# Mutating a minibinder along the edge of a DUF4625 domain

A phenylalanine in one of the target's loops marks this site, next to a strand that pairs with the fourth strand of a 64-residue minibinder. The target is a DUF4625 domain-containing protein from Bacteroidota. All structures and outcomes here came from computational prediction, and real binding may differ.

Target sequence: MIKVTAFLATVVLLSSCDFKAEVKTSSNAAAVSTSASTSPKIKNGIDLKANGLTVSQAFLIYEDGTLVGDDNTAKVGQKIKMRLVIDGGWEEVEGRVYPGASEKIETNEGDVVLDEKDLFASMETGVAAEDAKLITLSAVITGLDKLHDYFLVTFKVWDKKGKSEVTGSYKLFIK

Starting binder: MEEIETPYDRFRIYRQGGKLILILIRETRDGGEVDLTIKLYTAKDEDDEDKVLAEIYAEIERLQ

This is the structural model for those sequences.
Amino acid sequence: MIKVTAFLATVVLLSSCDFKAEVKTSSNAAAVSTSASTSPKIKNGIDLKANGLTVSQAFLIYEDGTLVGDDNTAKVGQKIKMRLVIDGGWEEVEGRVYPGASEKIETNEGDVVLDEKDLFASMETGVAAEDAKLITLSAVITGLDKLHDYFLVTFKVWDKKGKSEVTGSYKLFIK
Amino acid sequence: MEEIETPYDRFRIYRQGGKLILILIRETRDGGEVDLTIKLYTAKDEDDEDKVLAEIYAEIERLQ
């Protein structure tokens, strides 16, 4: 009996789910004007100023990717990620970008909790240019001395190979 | 805020008033993310500060 020299191709799970939330309402422009928004989407009360970097989005998420609500609230031990979507302005050197980032965290009473001058200091070879399009500064406070009314987070992200930067701040409420 | 010297590259220890602050700095593998862990300790007096520092160093050893 001749055995089957089976080639066995295991077809892994096919995902055909294409979650397009884009509902296009095609309106004829007879007497109705259409409107479009091209403004950056800055959420969570983030106050930022970009100079040379093109920031299209800035927002806070939890570790699971859920958007932090406008109340900017987290629990002790709960991670907060600040994300900056940077569409342009980086100086590329052989496909690498050399970002810097500073971060300061103060209580509402002015006590300094964090004051780091360059969070990217150990990344001597920079980051791939595609990775620099999404800069994320994540923090978790795992212990507190007491309840504070809020924390003021102040940040700067800059290009070590150029003059481009973005600075900003937001309040964080830890309950 | 006064930094306390430590031989651990990814950790920072700061003193501020009656507090000690442990900071762990990690880079993620996607290259564009830095992850900070921050823990505040209360020290009531000089003897308590020595005990809290010992606790911090033990915590660092566990986190390595």
């Amino acid at each position: 009996m001749i055995k089957v020299t089976a080639f066995l191709a295991t077809v892994v799970l096919l995902s055909s789910c294409d979650f397009k939330a884009e509902v296009k309402t095609s309106s004829n422009a007879a007497a109705v004007s259409t409107s479009a928004s091209t403004s950056p989407k800055i959420k969570n009360g983030i106050d930022l100023k970009a100079n040379g970097l093109t920031v299209s989005q800035a927002f806070l998420i939890y570790e699971d990717g859920t958007l932090v609500g406008d109340d900017n609230t987290a629990k002790v031990g709960q991670k907060i990620k600040m994300r900056l979507v940077i569409d342009g302005g980086w100086e590329e050197v052989e496909g690498r970008v050399y970002p810097g980032a500073s971060e300061k965290i103060e209580t509402n009473e002015g006590d300094v909790v964090l004051d780091e001058k360059d969070l990217f200091a150990s990344m001597e070879t920079g980051v791939a240019a595609e990775d620099a399009k999404l800069i994320t500064l994540s923090a978790v406070i795992t212990g507190l001395d007491k309840l504070h009314d809020y924390f003021l987070v102040t940040f700067k992200v800059w290009d070590k190979k150029g003059k481009s930067e973005v600075t900003g701040s937001y309040k964080l409420f830890i309950k | 805020m006064e930094e306390i010297e430590t031989p651990y590259d990814r950790f920072r220890i700061y003193r501020q008033g009656g507090k000690l602050i442990l900071i762990l700095i990690r880079e993620t593998r996607d290259g564009g993310e830095v992850d900070l862990t921050i823990k505040l300790y209360t020290a009531k007096d000089e003897d308590d500060e020595d005990k809290v520092l010992a606790e911090i160093y033990a915590e660092i050893e566990r986190l390595q």

Each step mutated the baseline, meaning the best binder so far.

## Step 1: p.Ile25Val and p.Leu40Ser

Binder Ile25 lay against target Glu116 and Leu119, and Leu40 against target Val113, Leu144 and Asp145. Relative to the baseline, the predicted interaction was far weaker. No reliable pose emerged. Both mutations removed hydrophobic bulk, with serine the more drastic loss.

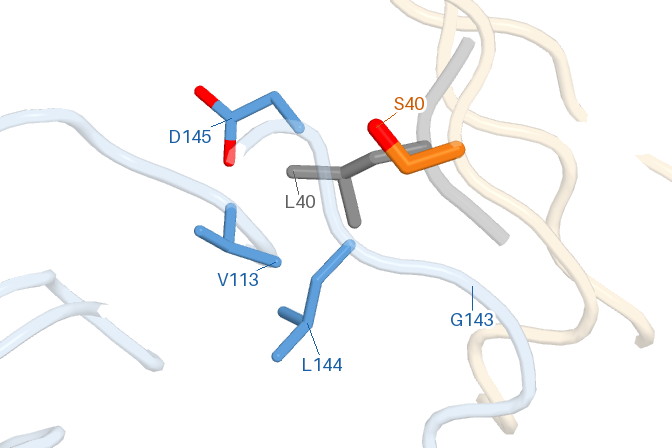
Position 40 with p.Leu40Ser, overlaid on the earlier pose near target Val113 and Leu144 (old side chain gray, new orange, target blue). Throughout, dashed lines are the polar contacts of just the one model drawn; the text follows the consensus of the predictions, so the two can differ.

## Step 2: p.Ile23Lys and p.Lys39Tyr

Ile23 rested on target Leu114, while Lys39 only grazed target Thr142 and Gly143. When these mutations were introduced, predicted binding was greatly weakened. The binder had no dependable placement, plausibly because a charge now faced a leucine.

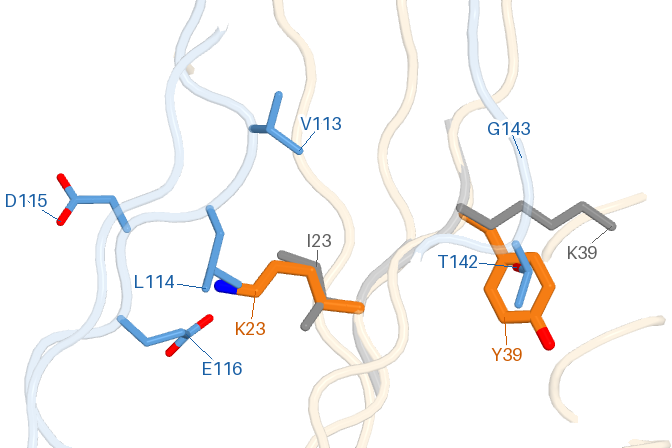
Both p.Ile23Lys and p.Lys39Tyr, overlaid on the earlier pose near target Leu114 and Thr142.

## Step 3: p.Val34Ile and p.Leu40Lys

Val34 touched target Leu119 and Phe120, and Leu40 occupied the Val113/Leu144 patch. The pair made for a much worse predicted binder. Its pose was uncertain. I suspected lysine on that greasy patch, though isoleucine may also have crowded position 34.

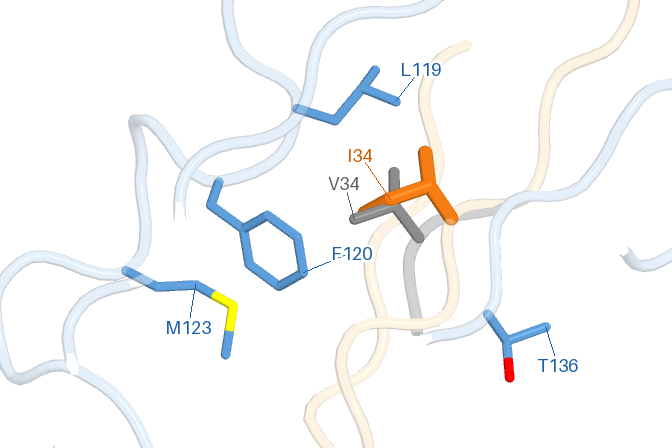
The p.Val34Ile site with target Leu119 and Phe120.

## Step 4: p.Met1Lys and p.Glu33Trp

Met1 contacted target Val112, while Glu33 made a salt bridge to target Lys81 and a hydrogen bond to Ser138. Modelled engagement waned sharply. No convincing complex formed. Tryptophan could not replace those polar interactions, and lysine was a poor partner for valine.

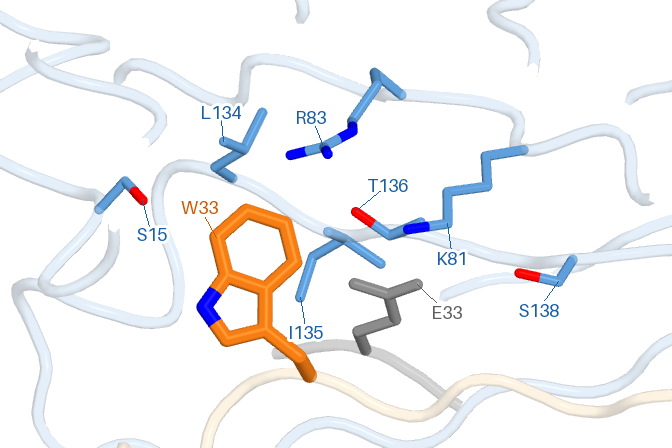
The p.Glu33Trp site with target Lys81, Thr136 and Ser138.

## Step 5: p.Arg12Ala and p.Gln16Arg

Arg12 brushed target Glu116, and Gln16 brushed target Asp111 and Val112. I'd call this pair a loser for predicted binding. Ala12 made no steady contact and Arg16 leaned on Val112. The pose shifted, costing contacts with target Leu114, Met123 and Ile141, which probably outweighed that gain.

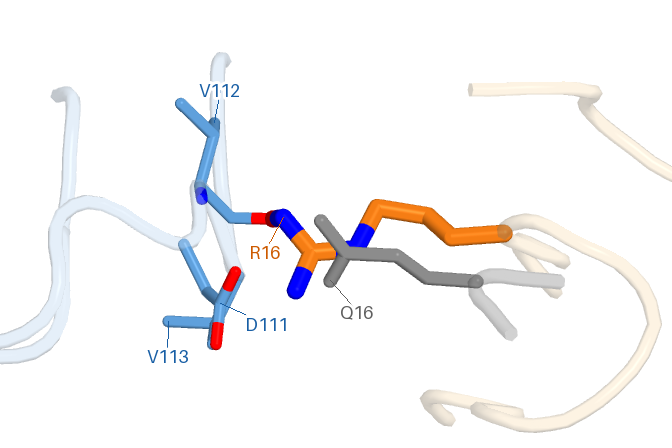
The p.Gln16Arg site with target Asp111 and Val112.

## Step 6: p.Lys19Asn and p.Gly31Trp

Lys19 formed salt bridges with target Asp111 and Asp145, and loop residue Gly31 skimmed the target around Phe120. The variant was expected to bind far more weakly than the baseline. It found no trustworthy pose. Losing the charge or forcing a large ring into the loop could each explain that.

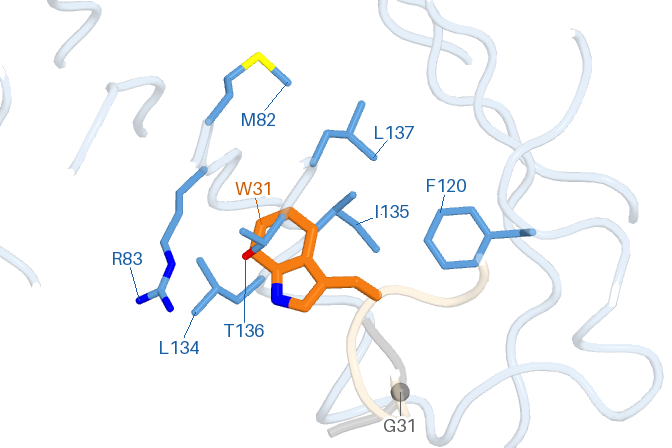
The p.Gly31Trp mutation overlaid on the earlier pose, near target Phe120 and Ile135.

## Step 7: p.Gly32Pro and p.Leu40Ile

Gly32 offered a backbone hydrogen bond to target Thr136, and Leu40 one to Gly143 alongside its packing. Relative to the baseline, the predicted interaction was far stronger, and both mutations were kept.

Pro32 retained its bond and nestled against target Phe120, Val127, Asp131 and Ile135. Ile40 preserved the packing and added a backbone bond to Asp145, although binder Glu33 lost its polar contacts. Proline may have stiffened the loop while filling a hollow, and branched isoleucine suits strands, but their contributions could not be separated.

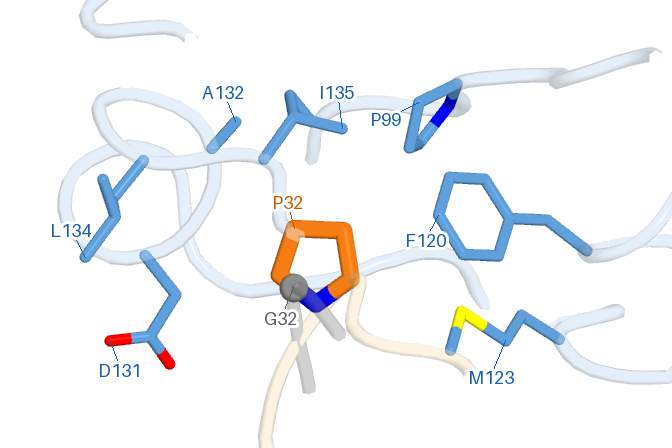
The p.Gly32Pro site with target Phe120, Asp131 and Ile135.

## Step 8: p.Pro32Tyr and p.Leu36Tyr

Pro32 sat beside target Phe120, and Leu36 against target Leu114, Leu119 and Ala139. With both tyrosines introduced, predicted binding was severely weakened. The pose was unresolved, perhaps because the rings were too large for these spaces.

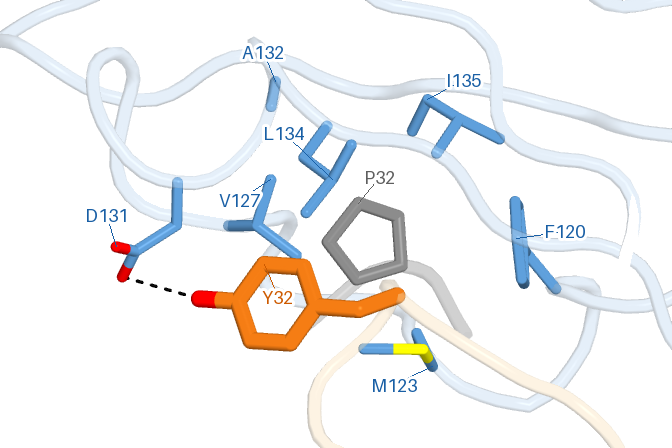
The p.Pro32Tyr site with target Phe120, Val127 and Ile135.

## Step 9: p.Ile23Val and p.Asp35Thr

Ile23 touched target Leu114, while Asp35 touched target Ser138 and paired with Lys79. These mutations made for a better predicted binder and joined the baseline. Val23 still reached Leu114, Thr35 lay against Lys79 and Ser138, and binder Glu33 regained its Ser138 hydrogen bond. Threonine's preference for strands may have helped offset the lost salt bridge.

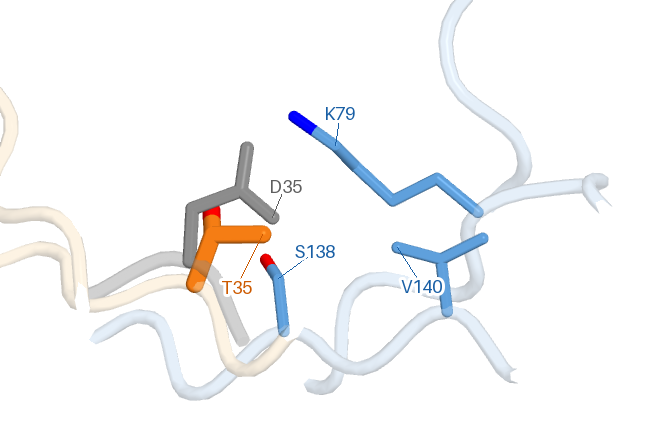
The p.Asp35Thr site with target Lys79 and Ser138.

## Step 10: p.Tyr14Phe and p.Glu27Asp

Tyr14 hydrogen-bonded to target Glu116, and Glu27 to target Ser122. Modelled engagement persisted essentially unchanged, so the baseline stayed. Asp27 kept its bond, whereas Phe14 hardly reached Glu116, suggesting the tyrosine hydroxyl was dispensable.

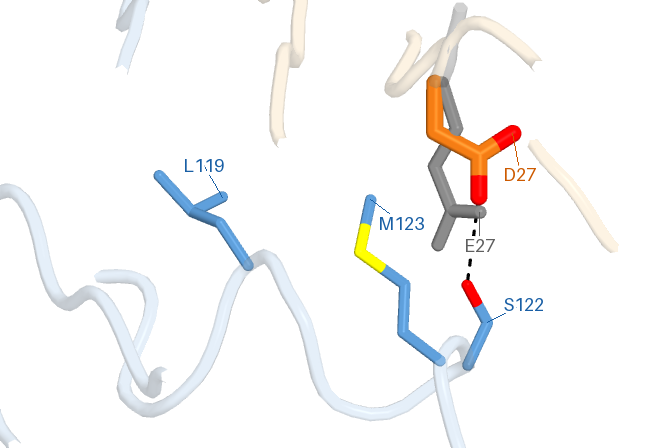
The p.Glu27Asp site with target Ser122 and Met123.

## Step 11: p.Val34Met and p.Thr35Val

Val34 met target Leu119 and Phe120, while Thr35 met target Lys79 and Ser138. I'd call this pair a heavy loser for predicted binding. Both replacements kept those partners, though binder Pro32 lost target Val127. The contacts did little to explain so large a drop.

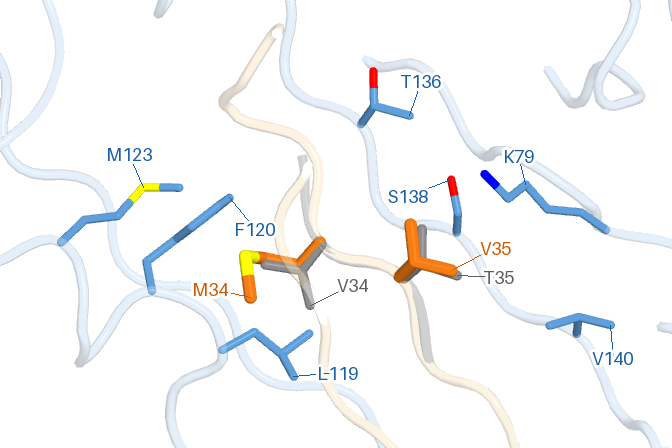
Both p.Val34Met and p.Thr35Val, with target Phe120, Lys79 and Ser138.

## Step 12: p.Thr35Tyr and p.Lys39Thr

Thr35 lay by target Lys79 and Ser138, and Lys39 on target Gly143. Binding was expected to be much weaker than the baseline's. Tyr35 also reached target Val140, and Thr39 hydrogen-bonded to Thr142. However, binder Ile38 lost Leu114 and Ile40 lost its Asp145 backbone bond, so the gains apparently came at the expense of strand fit.

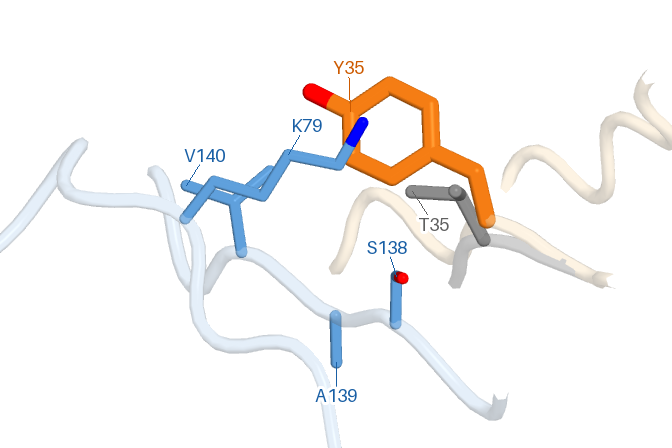
The p.Thr35Tyr site with target Lys79, Ser138 and Val140.

## Step 13: p.Tyr14Glu and p.Gln16Lys

Tyr14 bonded to target Glu116, while Gln16 sat at the fringe of target Asp111 and Val112. Relative to the baseline, the predicted interaction was far weaker. No credible pose remained. Since phenylalanine had been tolerated at 14, losing the ring or repelling Glu116 seemed likelier causes than the missing hydrogen bond.

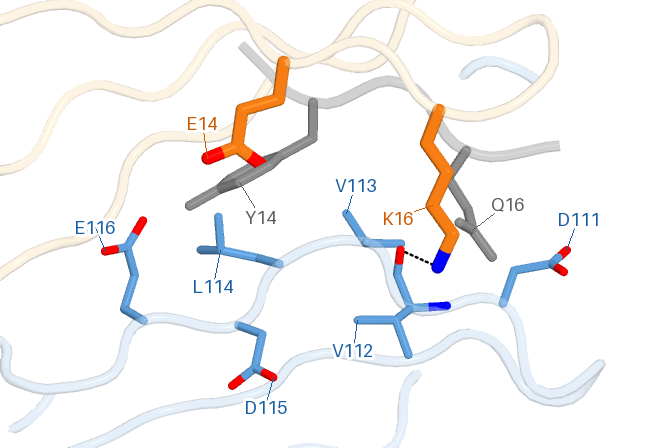
Both p.Tyr14Glu and p.Gln16Lys, with target Asp111, Val112 and Glu116.

## Step 14: p.Glu33Leu and p.Tyr41His

Glu33 touched target Thr136 and bonded to Ser138, while Tyr41 just reached target Asp145. When these mutations went in, predicted binding was greatly weakened. Leu33 kept only Thr136, His41 made no lasting contact, and binder Ile40 lost its Asp145 backbone bond. As in step 4, a hydrophobic residue may have suited position 33 poorly.

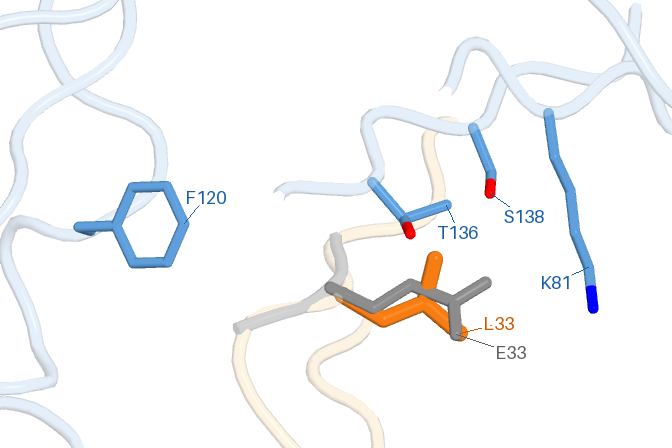
The p.Glu33Leu site with target Thr136 and Ser138.

## Step 15: p.Gly31Ser and p.Thr42Lys

Gly31 grazed target Asp131, and Thr42 grazed target Asp145. The pair made for a better predicted binder and was carried forward. Ser31 only skimmed target Met123 and Val127, while Lys42 settled against Asp145 and binder Val34 gained target Leu137. Positive charge near the aspartate plausibly helped, although Lys42 showed no salt bridge and binder Arg12 lost one with Glu116.

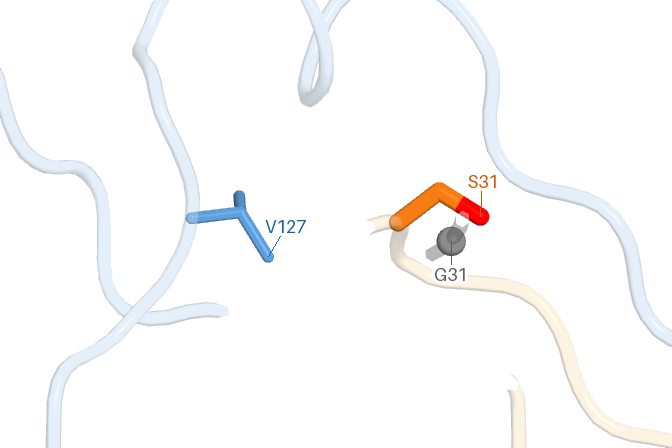
The p.Gly31Ser site with target Val127.

## Step 16: p.Leu36Asp and p.Lys39Arg

Leu36 covered target Leu114 and Leu119, and Lys39 touched target Gly143. Modelled engagement waned. Arg39 kept its contact, but Asp36 lost Leu119 and sat close to target Glu103. Lost packing and charge repulsion were the likely costs.

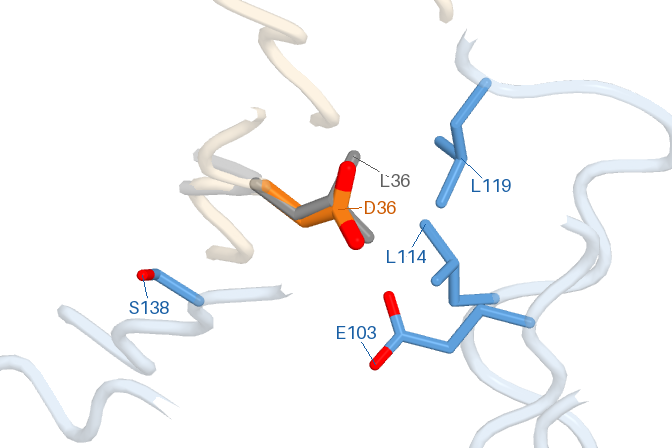
The p.Leu36Asp site with target Glu103, Leu114 and Leu119.

## Step 17: p.Glu27Thr and p.Val34Asn

Glu27 bonded to target Ser122, while Val34 contacted target Leu119, Phe120 and Leu137. I'd call this pair a loser for predicted binding. Thr27 bonded to Leu119's backbone and touched Phe120, but Asn34 kept only Leu119 among its packing partners. The pose shifted and binder Met1 lost contacts. An amide probably fitted this hydrophobic cluster poorly.

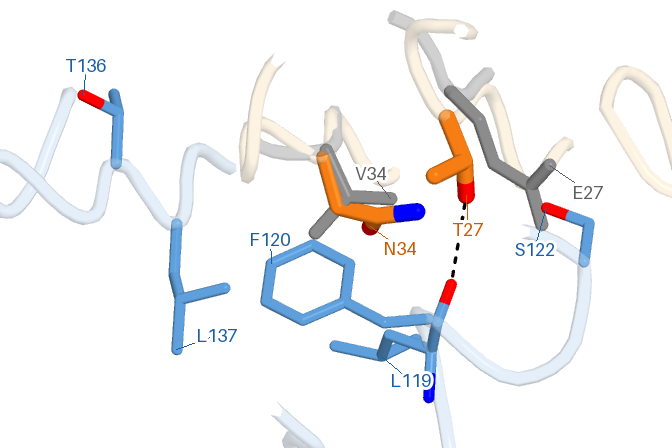
Both p.Glu27Thr and p.Val34Asn near target Leu119, Phe120 and Ser122, with the old binder overlaid on the new pose.

## Step 18: p.Glu33Phe and p.Ile40Glu

Glu33 rested on target Thr136, and Ile40 on target Val113, Leu144, Asp145 and Phe151. The variant was expected to bind far more weakly than the baseline. No firm pose was found. Glutamate presumably suited neither the hydrophobic patch nor neighbouring Asp145, and position 33 had again turned nonpolar.

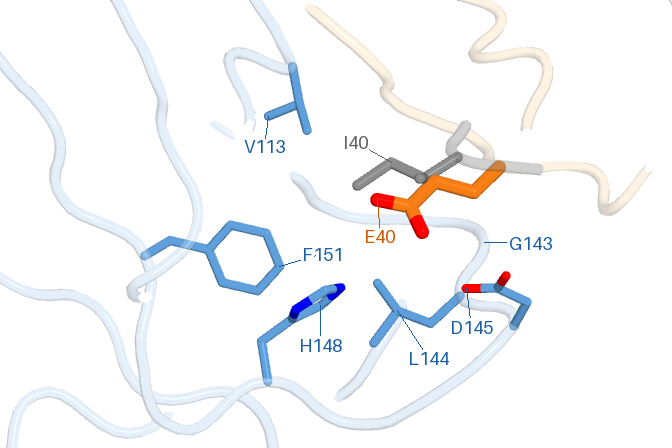
The p.Ile40Glu site with target Val113, Leu144, Asp145 and Phe151.

## Step 19: p.Leu36Thr and p.Ile40Asn

Leu36 bridged target Leu114 and Leu119, while Ile40 filled the patch by target Phe151. Relative to the baseline, the predicted interaction was far weaker. Thr36 gained a hydrogen bond to Ser138's backbone but lost Leu119, and Asn40 kept only its Gly143 backbone bond. Strand pairing evidently could not replace hydrophobic packing.

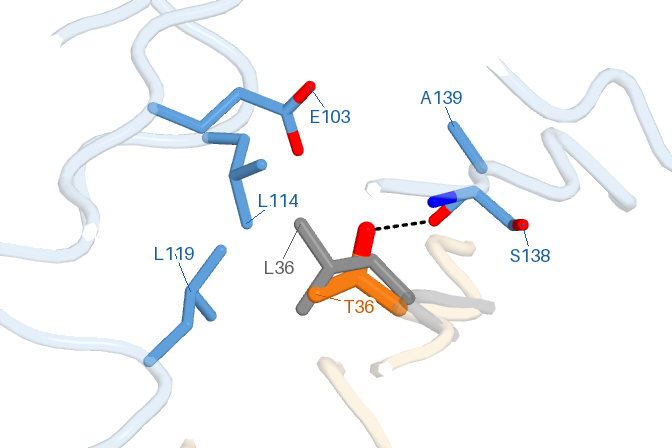
The p.Leu36Thr site with target Leu114, Leu119 and Ser138.

## What the predictions favored

The best design came from step 15 and carried p.Ile23Val, p.Gly31Ser, p.Gly32Pro, p.Asp35Thr, p.Leu40Ile and p.Thr42Lys. It was predicted to bind far better than the start, with a confidently modelled interface.

Final binder: MEEIETPYDRFRIYRQGGKLILVLIRETRDSPEVTLTIKIYKAKDEDDEDKVLAEIYAEIERLQ

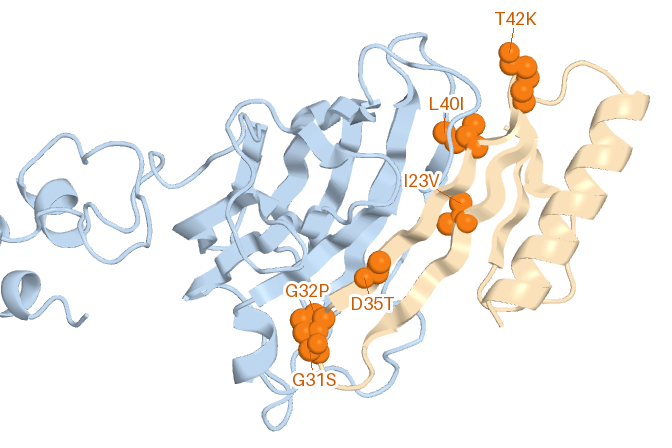
The final complex, with the target pale blue, the binder pale orange and the mutated side chains as orange spheres.

Because mutations came in pairs, individual preferences remained inferences. The predictions favored backbone pairing from binder positions 32 to 40 along target Thr136 to Asp145, supported by moderately sized hydrophobic side chains. These were Pro32 and Val34 by target Phe120, Val23, Leu36 and Ile38 on target Leu114, and Ile40 against target Val113, Leu144 and Phe151.

Around that core, they favored polar Glu33 and Thr35, a small residue at 31, an aromatic ring at 14, and lysines at 19 and 42 near the target's aspartates. The things to avoid were polar or charged residues at binder positions 23, 34, 36 and 40, large rings from 31 to 36, and an acid at 14 facing target Glu116. Even modest hydrophobic swaps at 34 appeared only in variants predicted to bind much worse.